# Reading a Nanobody Interface One Side Chain at a Time

The target is immunity protein 50 of a polymorphic toxin system, from *Nonlabens*.

Target sequence: MNEEIYISDSFGDFNVVVEGDEHSLWAYVFENVNEEYQILCDGFICSRGLTVQSNEDVKTYIEKGSQPPLMEEYASTVAIQENLSPTDISISINMVEIVVEVKSVPFLKIDFEHLKPYSKAVSKDGPYGFAWREEI

Starting nanobody: QVQLVESGGGLVRTGGSLRLSCAASGSVNSRSIMKWYRQAPGLQREWIATILYEEQIFYASSVEGRFTGSRENEETVYLYLNNLEPEDTAVYYCEVQPTFRARAYWGQGTQVTVSS

Co-folded model of the target and the binder:
């Protein structure tokens, strides 16, 4: 029973979309070039309550063309964020980076220099992006 | 925009091997979803393999153990076809999805013909 989430924001020629399905929340970055949007990158924000352990379960989602739920091997201790609504999500964009917050906590950071998505929901680098490493 | 070119198809005898290549250009990276499909005459397109990040590859049960996929880099994937049988005769297609929600981009296909 997850609420539909679709949020966007723009900065210059860039558009950032946060979109959720039943299992996951993702961000997508688009650039407007000659009035046509091009995808620059995406980033995994968090799981909405489901993780999967086996490659066979992931295979089923891939075959359907669905986004697979977060695999447990890539899940951090904060990966699951339940009962999300659009008001829990905020997007900040500046010249250096895009940050997506979940319940006022930064969860996804995409730097413009490398277009790499760093996520607090991710424990190691993989298909869901890069693990966010906090600085001391 | 993504463009794909498959290559490496040809005529081989039963039991033979081939290596198919798919070269992608445009907005692709190591996290783009690369897939292989095939279509035999008069049949529906059949999913063969999906290559995710580096080491995560999924195969259809019809080819598991005989076909091996790999990603060389962000732009190039291979499909190694071993122990080929006449039933493997088809046009093999590469597909890329930049994200799970993006539209798929397809190549022109490469013909594989397995003779007895």
């Amino acid at each position: 029973m997850n609420e539909e989430i679709y949020i966007s924001d723009s900065f210059g020629d860039f558009n950032v979309v946060v979109e959720g399905d039943e299992h996951s929340l993702w961000a997508y970055v688009f650039e407007n070039v000659n009035e046509e949007y091009q995808i620059l990158c995406d980033g995994f924000i968090c799981s909405r309550g489901l993780t999967v352990q086996s490659n066979e379960d992931v295979k089923t989602y891939i075959e359907k063309g669905s986004q697979p739920p977060l695999m447990e091997e890539y899940a951090s201790t904060v990966a699951i964020q339940e009962n999300l609504s659009p008001t829990d999500i905020s997007i900040s964009i500046n010249m250096v980076e895009i940050v997506v917050e979940v319940k006022s906590v930064p969860f996804l950071k995409i730097d413009f220099e490398h277009l790499k998505p760093y996520s607090k929901a991710v424990s190691k680098d993989g298909p869901y992006g890069f693990a966010w490493r906090e600085e001391i | 925009q993504v463009q794909l070119v498959e290559s490496g198809g040809g005529l081989v005898r039963t039991g033979g091997s081939l290596r198919l290549s798919c070269a992608a250009s445009g907005s692709v990276n190591s996290r783009s979803i690369m897939k292989w499909y095939r279509q035999a005459p008069g049949l529906q397109r059949e999913w063969i393999a999906t290559i995710l990040y580096e080491e995560q590859i999924f195969y259809a049960s019809s080819v598991e153990g005989r076909f091996t996929g790999s990603r060389e880099n962000e732009e190039t994937v291979y499909l190694y076809l071993n122990n080929l049988e006449p039933e493997d005769t088809a046009v093999y297609y590469c597909e890329v999805q930049p994200t799970f929600r993006a539209r798929a981009y397809w190549g022109q296909g490469t013909q594989v013909t397995v003779s007895s």

Every structure and every binding outcome below was computed, not measured, so treat each effect as a model's prediction.

## 1. Arg101 to Ile

The first swap changed Arg101, in the binder's CDR3 (residues are numbered sequentially along each chain). Under Arg101 to Ile, the predicted affinity of this binder moved downward, and the starting design stayed as the baseline.

Arg101 had formed a salt bridge with the target's Glu19 and rested against its Tyr28. Isoleucine carries no charge, so it cannot make that salt bridge, which probably explains the drop. The model gave no reliable placement for the new side chain, so its own contacts are unknown.

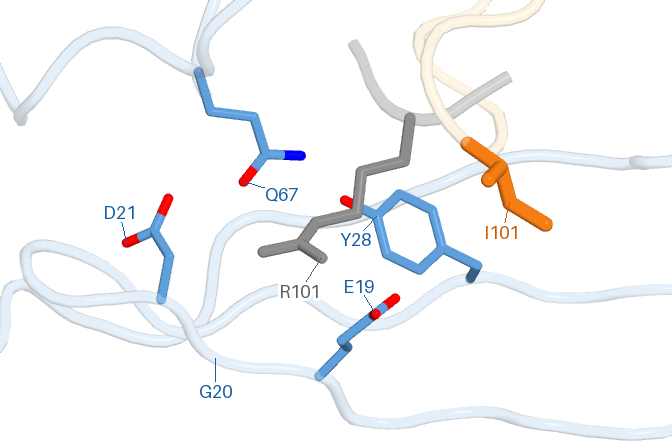
Binder Arg101 to Ile, with the old side chain in gray, the new one in orange and target residues Glu19, Gly20, Asp21, Tyr28 and Gln67 in blue. Dashes in these pictures mark polar contacts in a single prediction; the description keeps to bonds found in a majority of the models.

## 2. Phe58 to Val

Phe58 sits in CDR2. For Phe58 to Val, predicted binding to the target was lower, and the baseline did not change.

The phenylalanine had covered a patch of target helix made up of Asn55, Val58, Lys59 and Ile62. Valine is also hydrophobic but much smaller and has no ring, so it likely covers less of that patch. The variant's modelled pose was too uncertain to show which contacts survived.

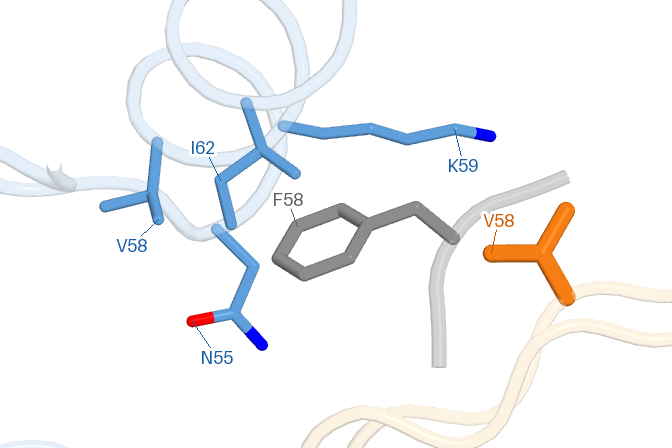
Binder Phe58 to Val, beside target residues Asn55, Val58, Lys59 and Ile62.

## 3. Tyr53 to Leu

This step moved to another CDR2 position. The Tyr53 to Leu variant was predicted to bind the target less tightly than the baseline, so it was not carried forward.

Tyr53 had lain against Gly126 and Pro127 in a target loop. Leucine keeps some greasy bulk but loses the flat aromatic ring, and that ring may be what suits a glycine and proline surface. With no trustworthy pose for the variant, this remains a guess.

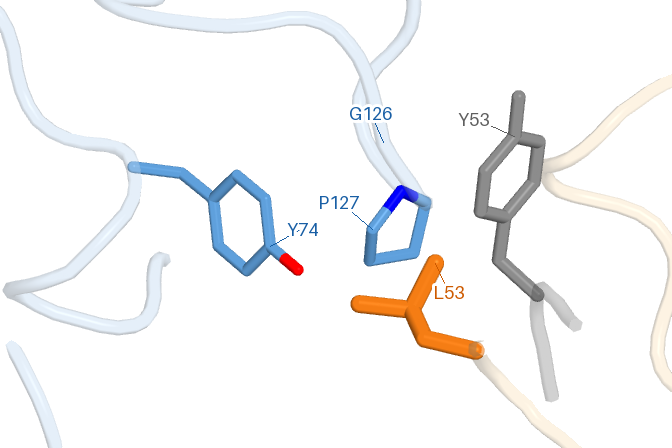
Binder Tyr53 to Leu, with target residues Tyr74, Gly126 and Pro127.

## 4. Leu52 to Val

Leu52, again in CDR2, touched the target's Ile62. Carrying Leu52 to Val, the binder was predicted to bind worse than the baseline, which stayed in place.

The swap is conservative: one hydrophobic side chain for a slightly shorter one. The likeliest reason for the loss is reduced contact with Ile62, though the model could not place the valine confidently enough to confirm it.

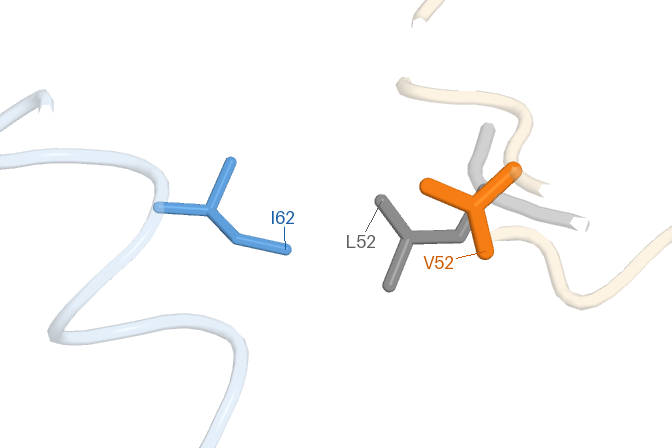
Binder Leu52 to Val, next to target residue Ile62.

## 5. Gln56 to Tyr

Under Gln56 to Tyr, the predicted affinity did not move noticeably, and the baseline was kept.

Gln56, in CDR2, had made a hydrogen bond to the target's Tyr74 and also rested against it. Tyrosine is larger and aromatic but still has a polar group, so it may make up for what the glutamine provided. The pose was too unsure to say how.

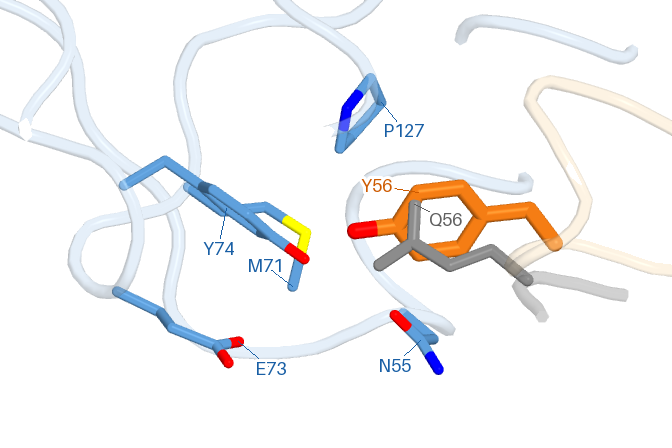
Binder Gln56 to Tyr, with target residues Asn55, Met71, Glu73, Tyr74 and Pro127.

## 6. Phe100 to Gly

Phe100 is in CDR3, where it touched Gln67 and Pro68 in a target loop. For Phe100 to Gly, predicted binding was lower, and the baseline stood.

Glycine has no side chain beyond a hydrogen, so the swap removes the whole ring that had covered those two residues. That loss of surface is a sufficient explanation, even though the variant's own pose was not dependable.

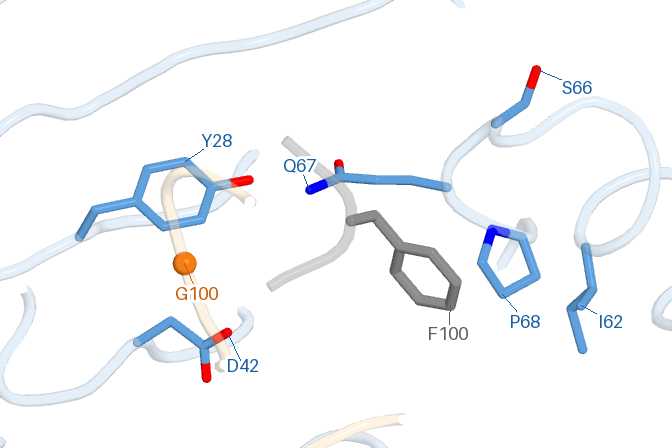
Binder Phe100 to Gly, with target residues Tyr28, Asp42, Ile62, Ser66, Gln67 and Pro68.

## 7. Phe100 to Val

The next step put a mid-sized hydrophobic residue at the same place. The Phe100 to Val variant was predicted to bind the target less tightly than the baseline, which again stayed.

Valine restores some of the bulk that glycine lacks, but not the aromatic ring. Together, the two swaps suggest that a small side chain is not enough over Gln67 and Pro68. Here too, the model offered no clear view of the replacement's contacts.

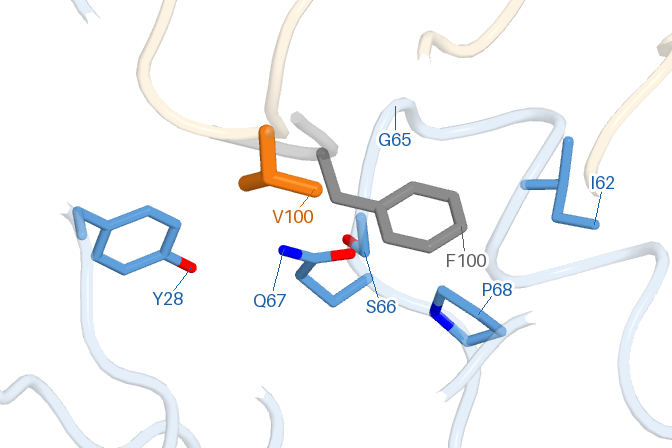
Binder Phe100 to Val, with target residues Tyr28, Ile62, Gly65, Ser66, Gln67 and Pro68.

## 8. Phe58 to Tyr

This step returned to position 58 with a different replacement. Carrying Phe58 to Tyr, the binder was predicted to bind far better than the baseline, and this variant became the new baseline.

Tyrosine kept the ring against the target's Val58, Lys59 and Ile62, though contact with Asn55 was lost. Elsewhere, Arg101 gained contact with the target's Ile39, while Arg31 lost a hydrogen bond to the backbone of Asp42. The added hydroxyl may suit this partly polar helix surface, but no new hydrogen bond appeared, so the contacts do not fully explain so large a gain.

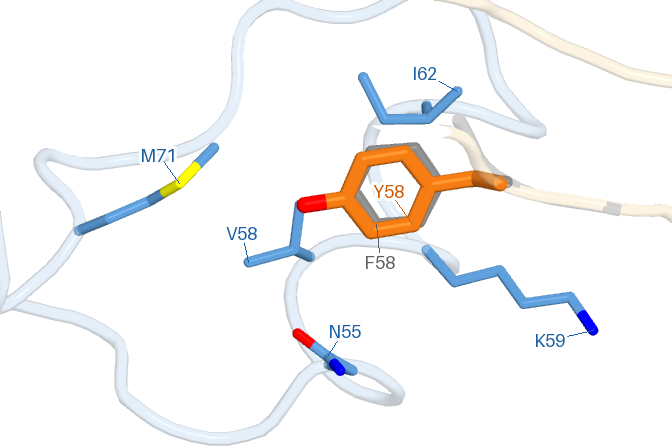
Binder Phe58 to Tyr, with target residues Asn55, Val58, Lys59, Ile62 and Met71.

## 9. Thr99 to Ser

Under Thr99 to Ser, the predicted affinity moved sharply downward, and the Tyr58 design remained the baseline.

Thr99, in CDR3, had touched Cys41 and Asp42 on a target strand. Serine, which is threonine without its methyl group, kept only a marginal contact with Asp42. Phe100 also lost Ser66, and Arg101 lost Ile39. Arg31 and Gln56 picked up new contacts, including hydrogen bonds, but these evidently did not compensate. The missing methyl is the probable root of the problem, although the size of the drop is surprising.

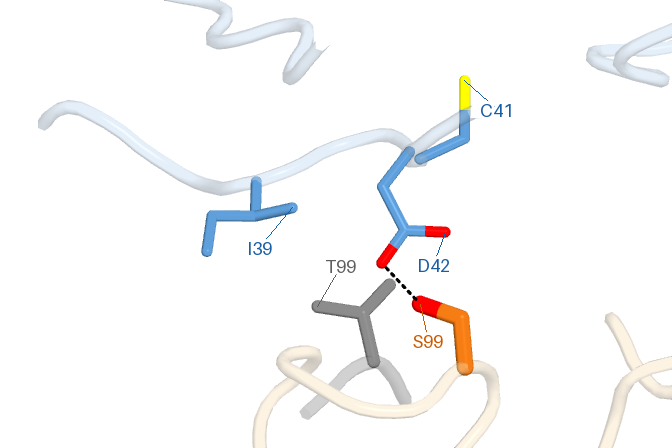
Binder Thr99 to Ser, with target residues Ile39, Cys41 and Asp42.

## 10. Tyr53 to Thr

For Tyr53 to Thr, predicted binding was lower, and the baseline was unchanged.

In the current baseline, Tyr53 covered the target's Asp125, Gly126 and Pro127. Threonine left all three and only grazed Tyr74. The whole modelled pose shifted as well: Arg31 lost its salt bridge with Asp42 and its hydrogen bond to the backbone of Pro127, gaining contacts with Asp125 and Gly126 instead. Threonine is probably too small to hold this loop as tyrosine does.

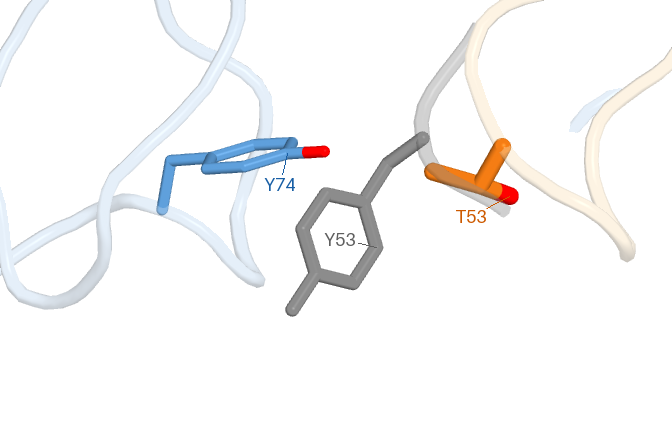
Binder Tyr53 to Thr, with target residue Tyr74.

## 11. Phe100 to Trp

This step tried a larger aromatic at position 100. The Phe100 to Trp variant was predicted to bind the target more tightly than the baseline, and it became the new one.

The tryptophan touched the same target residues as the phenylalanine before it: Ile62, Gly65, Ser66, Gln67 and Pro68. With no change in the list of partners, the gain may come from the larger ring system covering them more fully.

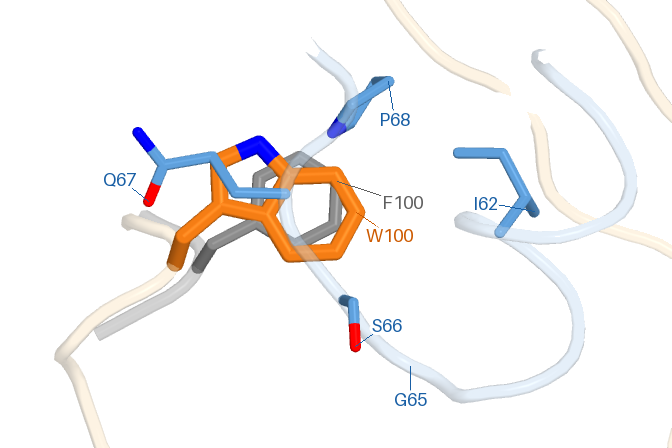
Binder Phe100 to Trp, with target residues Ile62, Gly65, Ser66, Gln67 and Pro68.

## 12. Tyr58 to Glu

Carrying Tyr58 to Glu, the binder was predicted to bind far worse than the baseline, so Tyr58 stayed.

Tyr58 had rested on Val58, Lys59 and Ile62 of the target. Glutamate is charged and has no ring, which suits the two hydrophobic residues poorly. Lysine might have offered an attractive opposite charge, but any such benefit was not enough. The variant's pose was unreliable, so its actual contacts are unknown.

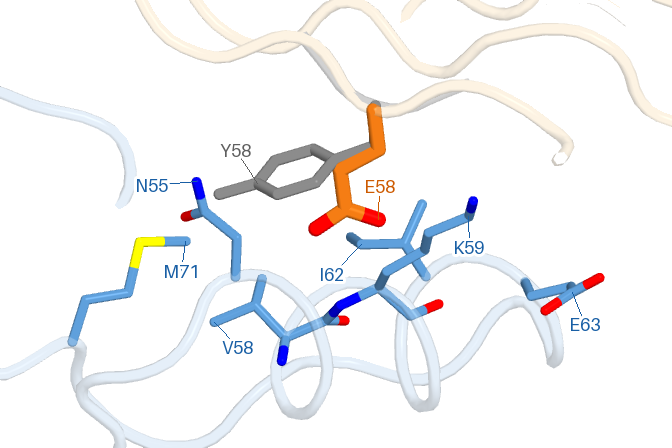
Binder Tyr58 to Glu, with target residues Asn55, Val58, Lys59, Ile62, Glu63 and Met71.

## 13. Arg31 to Asn

Under Arg31 to Asn, the predicted affinity moved sharply downward, and the baseline was kept.

Arg31, in CDR1, had made a salt bridge with the target's Asp42, a hydrogen bond to the backbone of Pro127 and contact with Gly129. Asparagine is shorter and uncharged; it made only faint contact with Leu115 and Pro117. The pose shifted, costing Leu52 its contact with Ile62 and Gln56 its contact with Tyr74. Losing the positive charge opposite Asp42 is the likeliest cause.

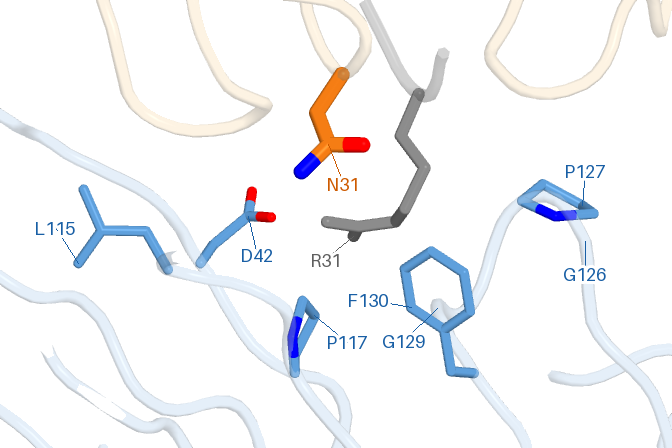
Binder Arg31 to Asn, with target residues Asp42, Leu115, Pro117, Gly126, Pro127, Gly129 and Phe130.

## 14. Thr50 to Phe

For Thr50 to Phe, predicted binding was far lower, and the baseline held.

Thr50, in CDR2, touched the target's Ile62, and so did the phenylalanine that replaced it. However, Tyr58 lost its own contact with Ile62, while Trp100 gained Trp26. The bulky ring probably crowded its neighbor, so extra hydrophobic surface brought no predicted advantage here.

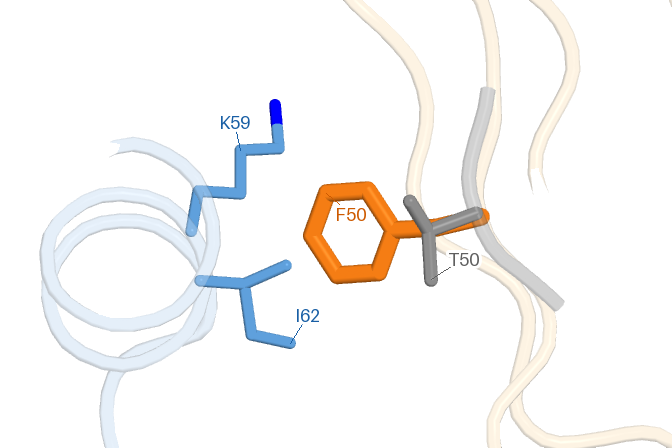
Binder Thr50 to Phe, with target residues Lys59 and Ile62.

## 15. Tyr53 to Phe

The Tyr53 to Phe variant was predicted to bind the target about as well as the baseline, which was retained.

Phenylalanine differs from tyrosine only in lacking the hydroxyl, and it kept all three contacts, with Asp125, Gly126 and Pro127. This suggests that the ring does most of the work at position 53 and the hydroxyl matters little.

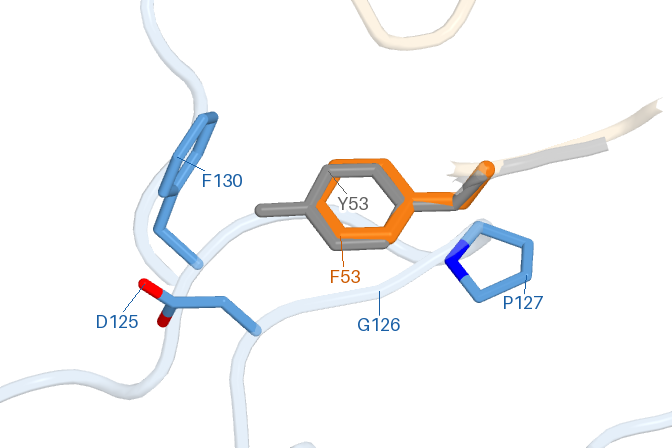
Binder Tyr53 to Phe, with target residues Asp125, Gly126, Pro127 and Phe130.

## 16. Arg31 to Ser

Carrying Arg31 to Ser, the binder was predicted to bind far worse than the baseline, so Arg31 remained.

Serine is small and neutral, and it made only slight contact with Asp42 where the arginine had formed a salt bridge. The pose shifted again, with Leu52 losing Ile62 and Tyr53 losing Asp125. As with asparagine, a short uncharged side chain apparently could not replace arginine.

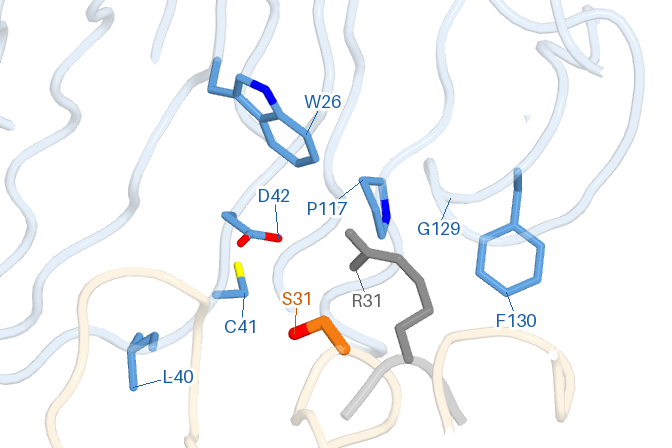
Binder Arg31 to Ser, with target residues Trp26, Leu40, Cys41, Asp42, Pro117, Gly129 and Phe130.

## 17. Trp100 to Tyr

Under Trp100 to Tyr, the predicted affinity moved downward, and the tryptophan stayed in the baseline.

Tyrosine still touched Gly65, Ser66, Gln67 and Pro68 but lost the target's Ile62. Its smaller ring probably covers less of this surface. A new contact between Thr99 and Ile39 did not make up the difference.

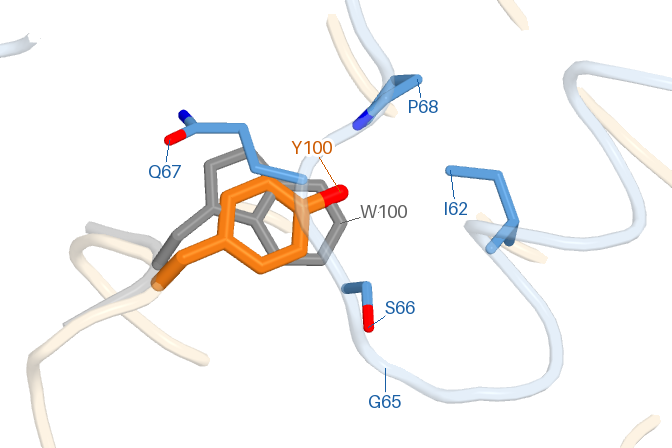
Binder Trp100 to Tyr, with target residues Ile62, Gly65, Ser66, Gln67 and Pro68.

## 18. Tyr58 to Leu

For Tyr58 to Leu, predicted binding was far lower, and the baseline was not replaced.

Leucine is hydrophobic, as the target's Val58 and Ile62 are, but it has neither the ring nor the hydroxyl of tyrosine. Its poor showing suggests that greasiness alone is not enough here. The modelled pose was too uncertain to reveal more.

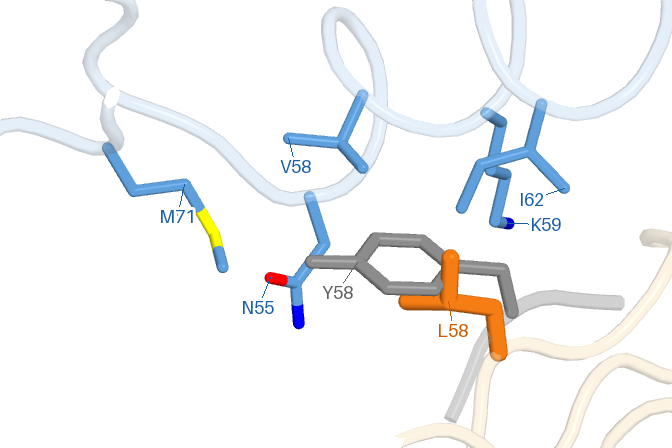
Binder Tyr58 to Leu, with target residues Asn55, Val58, Lys59, Ile62 and Met71.

## The best design

The best design carries two swaps, Phe58 to Tyr and Phe100 to Trp, and is predicted to bind far better than the starting nanobody. Confidence in its modelled interface is moderate.

Final nanobody: QVQLVESGGGLVRTGGSLRLSCAASGSVNSRSIMKWYRQAPGLQREWIATILYEEQIYYASSVEGRFTGSRENEETVYLYLNNLEPEDTAVYYCEVQPTWRARAYWGQGTQVTVSS

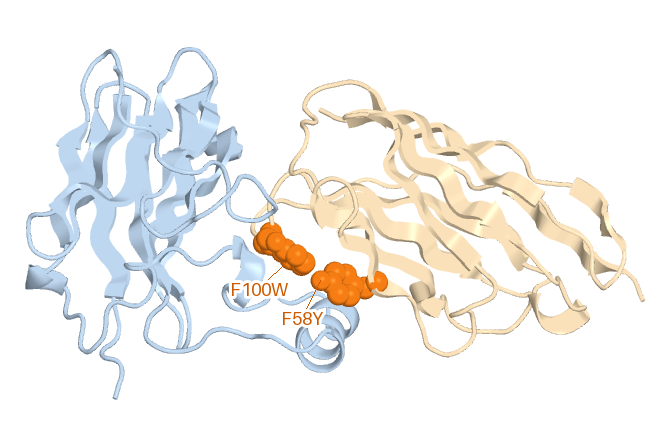
The whole final complex, with the target in pale blue, the binder in pale orange and the side chains at positions 58 and 100 as orange spheres.

## What this target wants from a binder

The predictions favor aromatic side chains at three binder positions. At 58, tyrosine is the clear preference over the target's Val58, Lys59 and Ile62; phenylalanine ranked well behind it, and valine, leucine and glutamate all lost ground against the baselines they were tested on. At 100, tryptophan is favored along the stretch from Gly65 to Pro68, while glycine, valine and tyrosine each fell short of the baseline of the time. At 53, tyrosine and phenylalanine look interchangeable against the loop around Gly126 and Pro127, but leucine and threonine do not.

Charge matters at two more positions. The predictions favor keeping Arg31 opposite the target's Asp42 and Arg101 opposite Glu19, and they argue against the neutral replacements tried there.

The remaining positions reward restraint. Thr99 is favored over serine, Leu52 over valine, and Thr50 over a bulky phenylalanine. Position 56 seems more tolerant, since glutamine and tyrosine came out about even. Most of these lessons rest on one or two swaps, and several of the variants had no dependable pose, so the preferences are firmer than the reasons offered for them.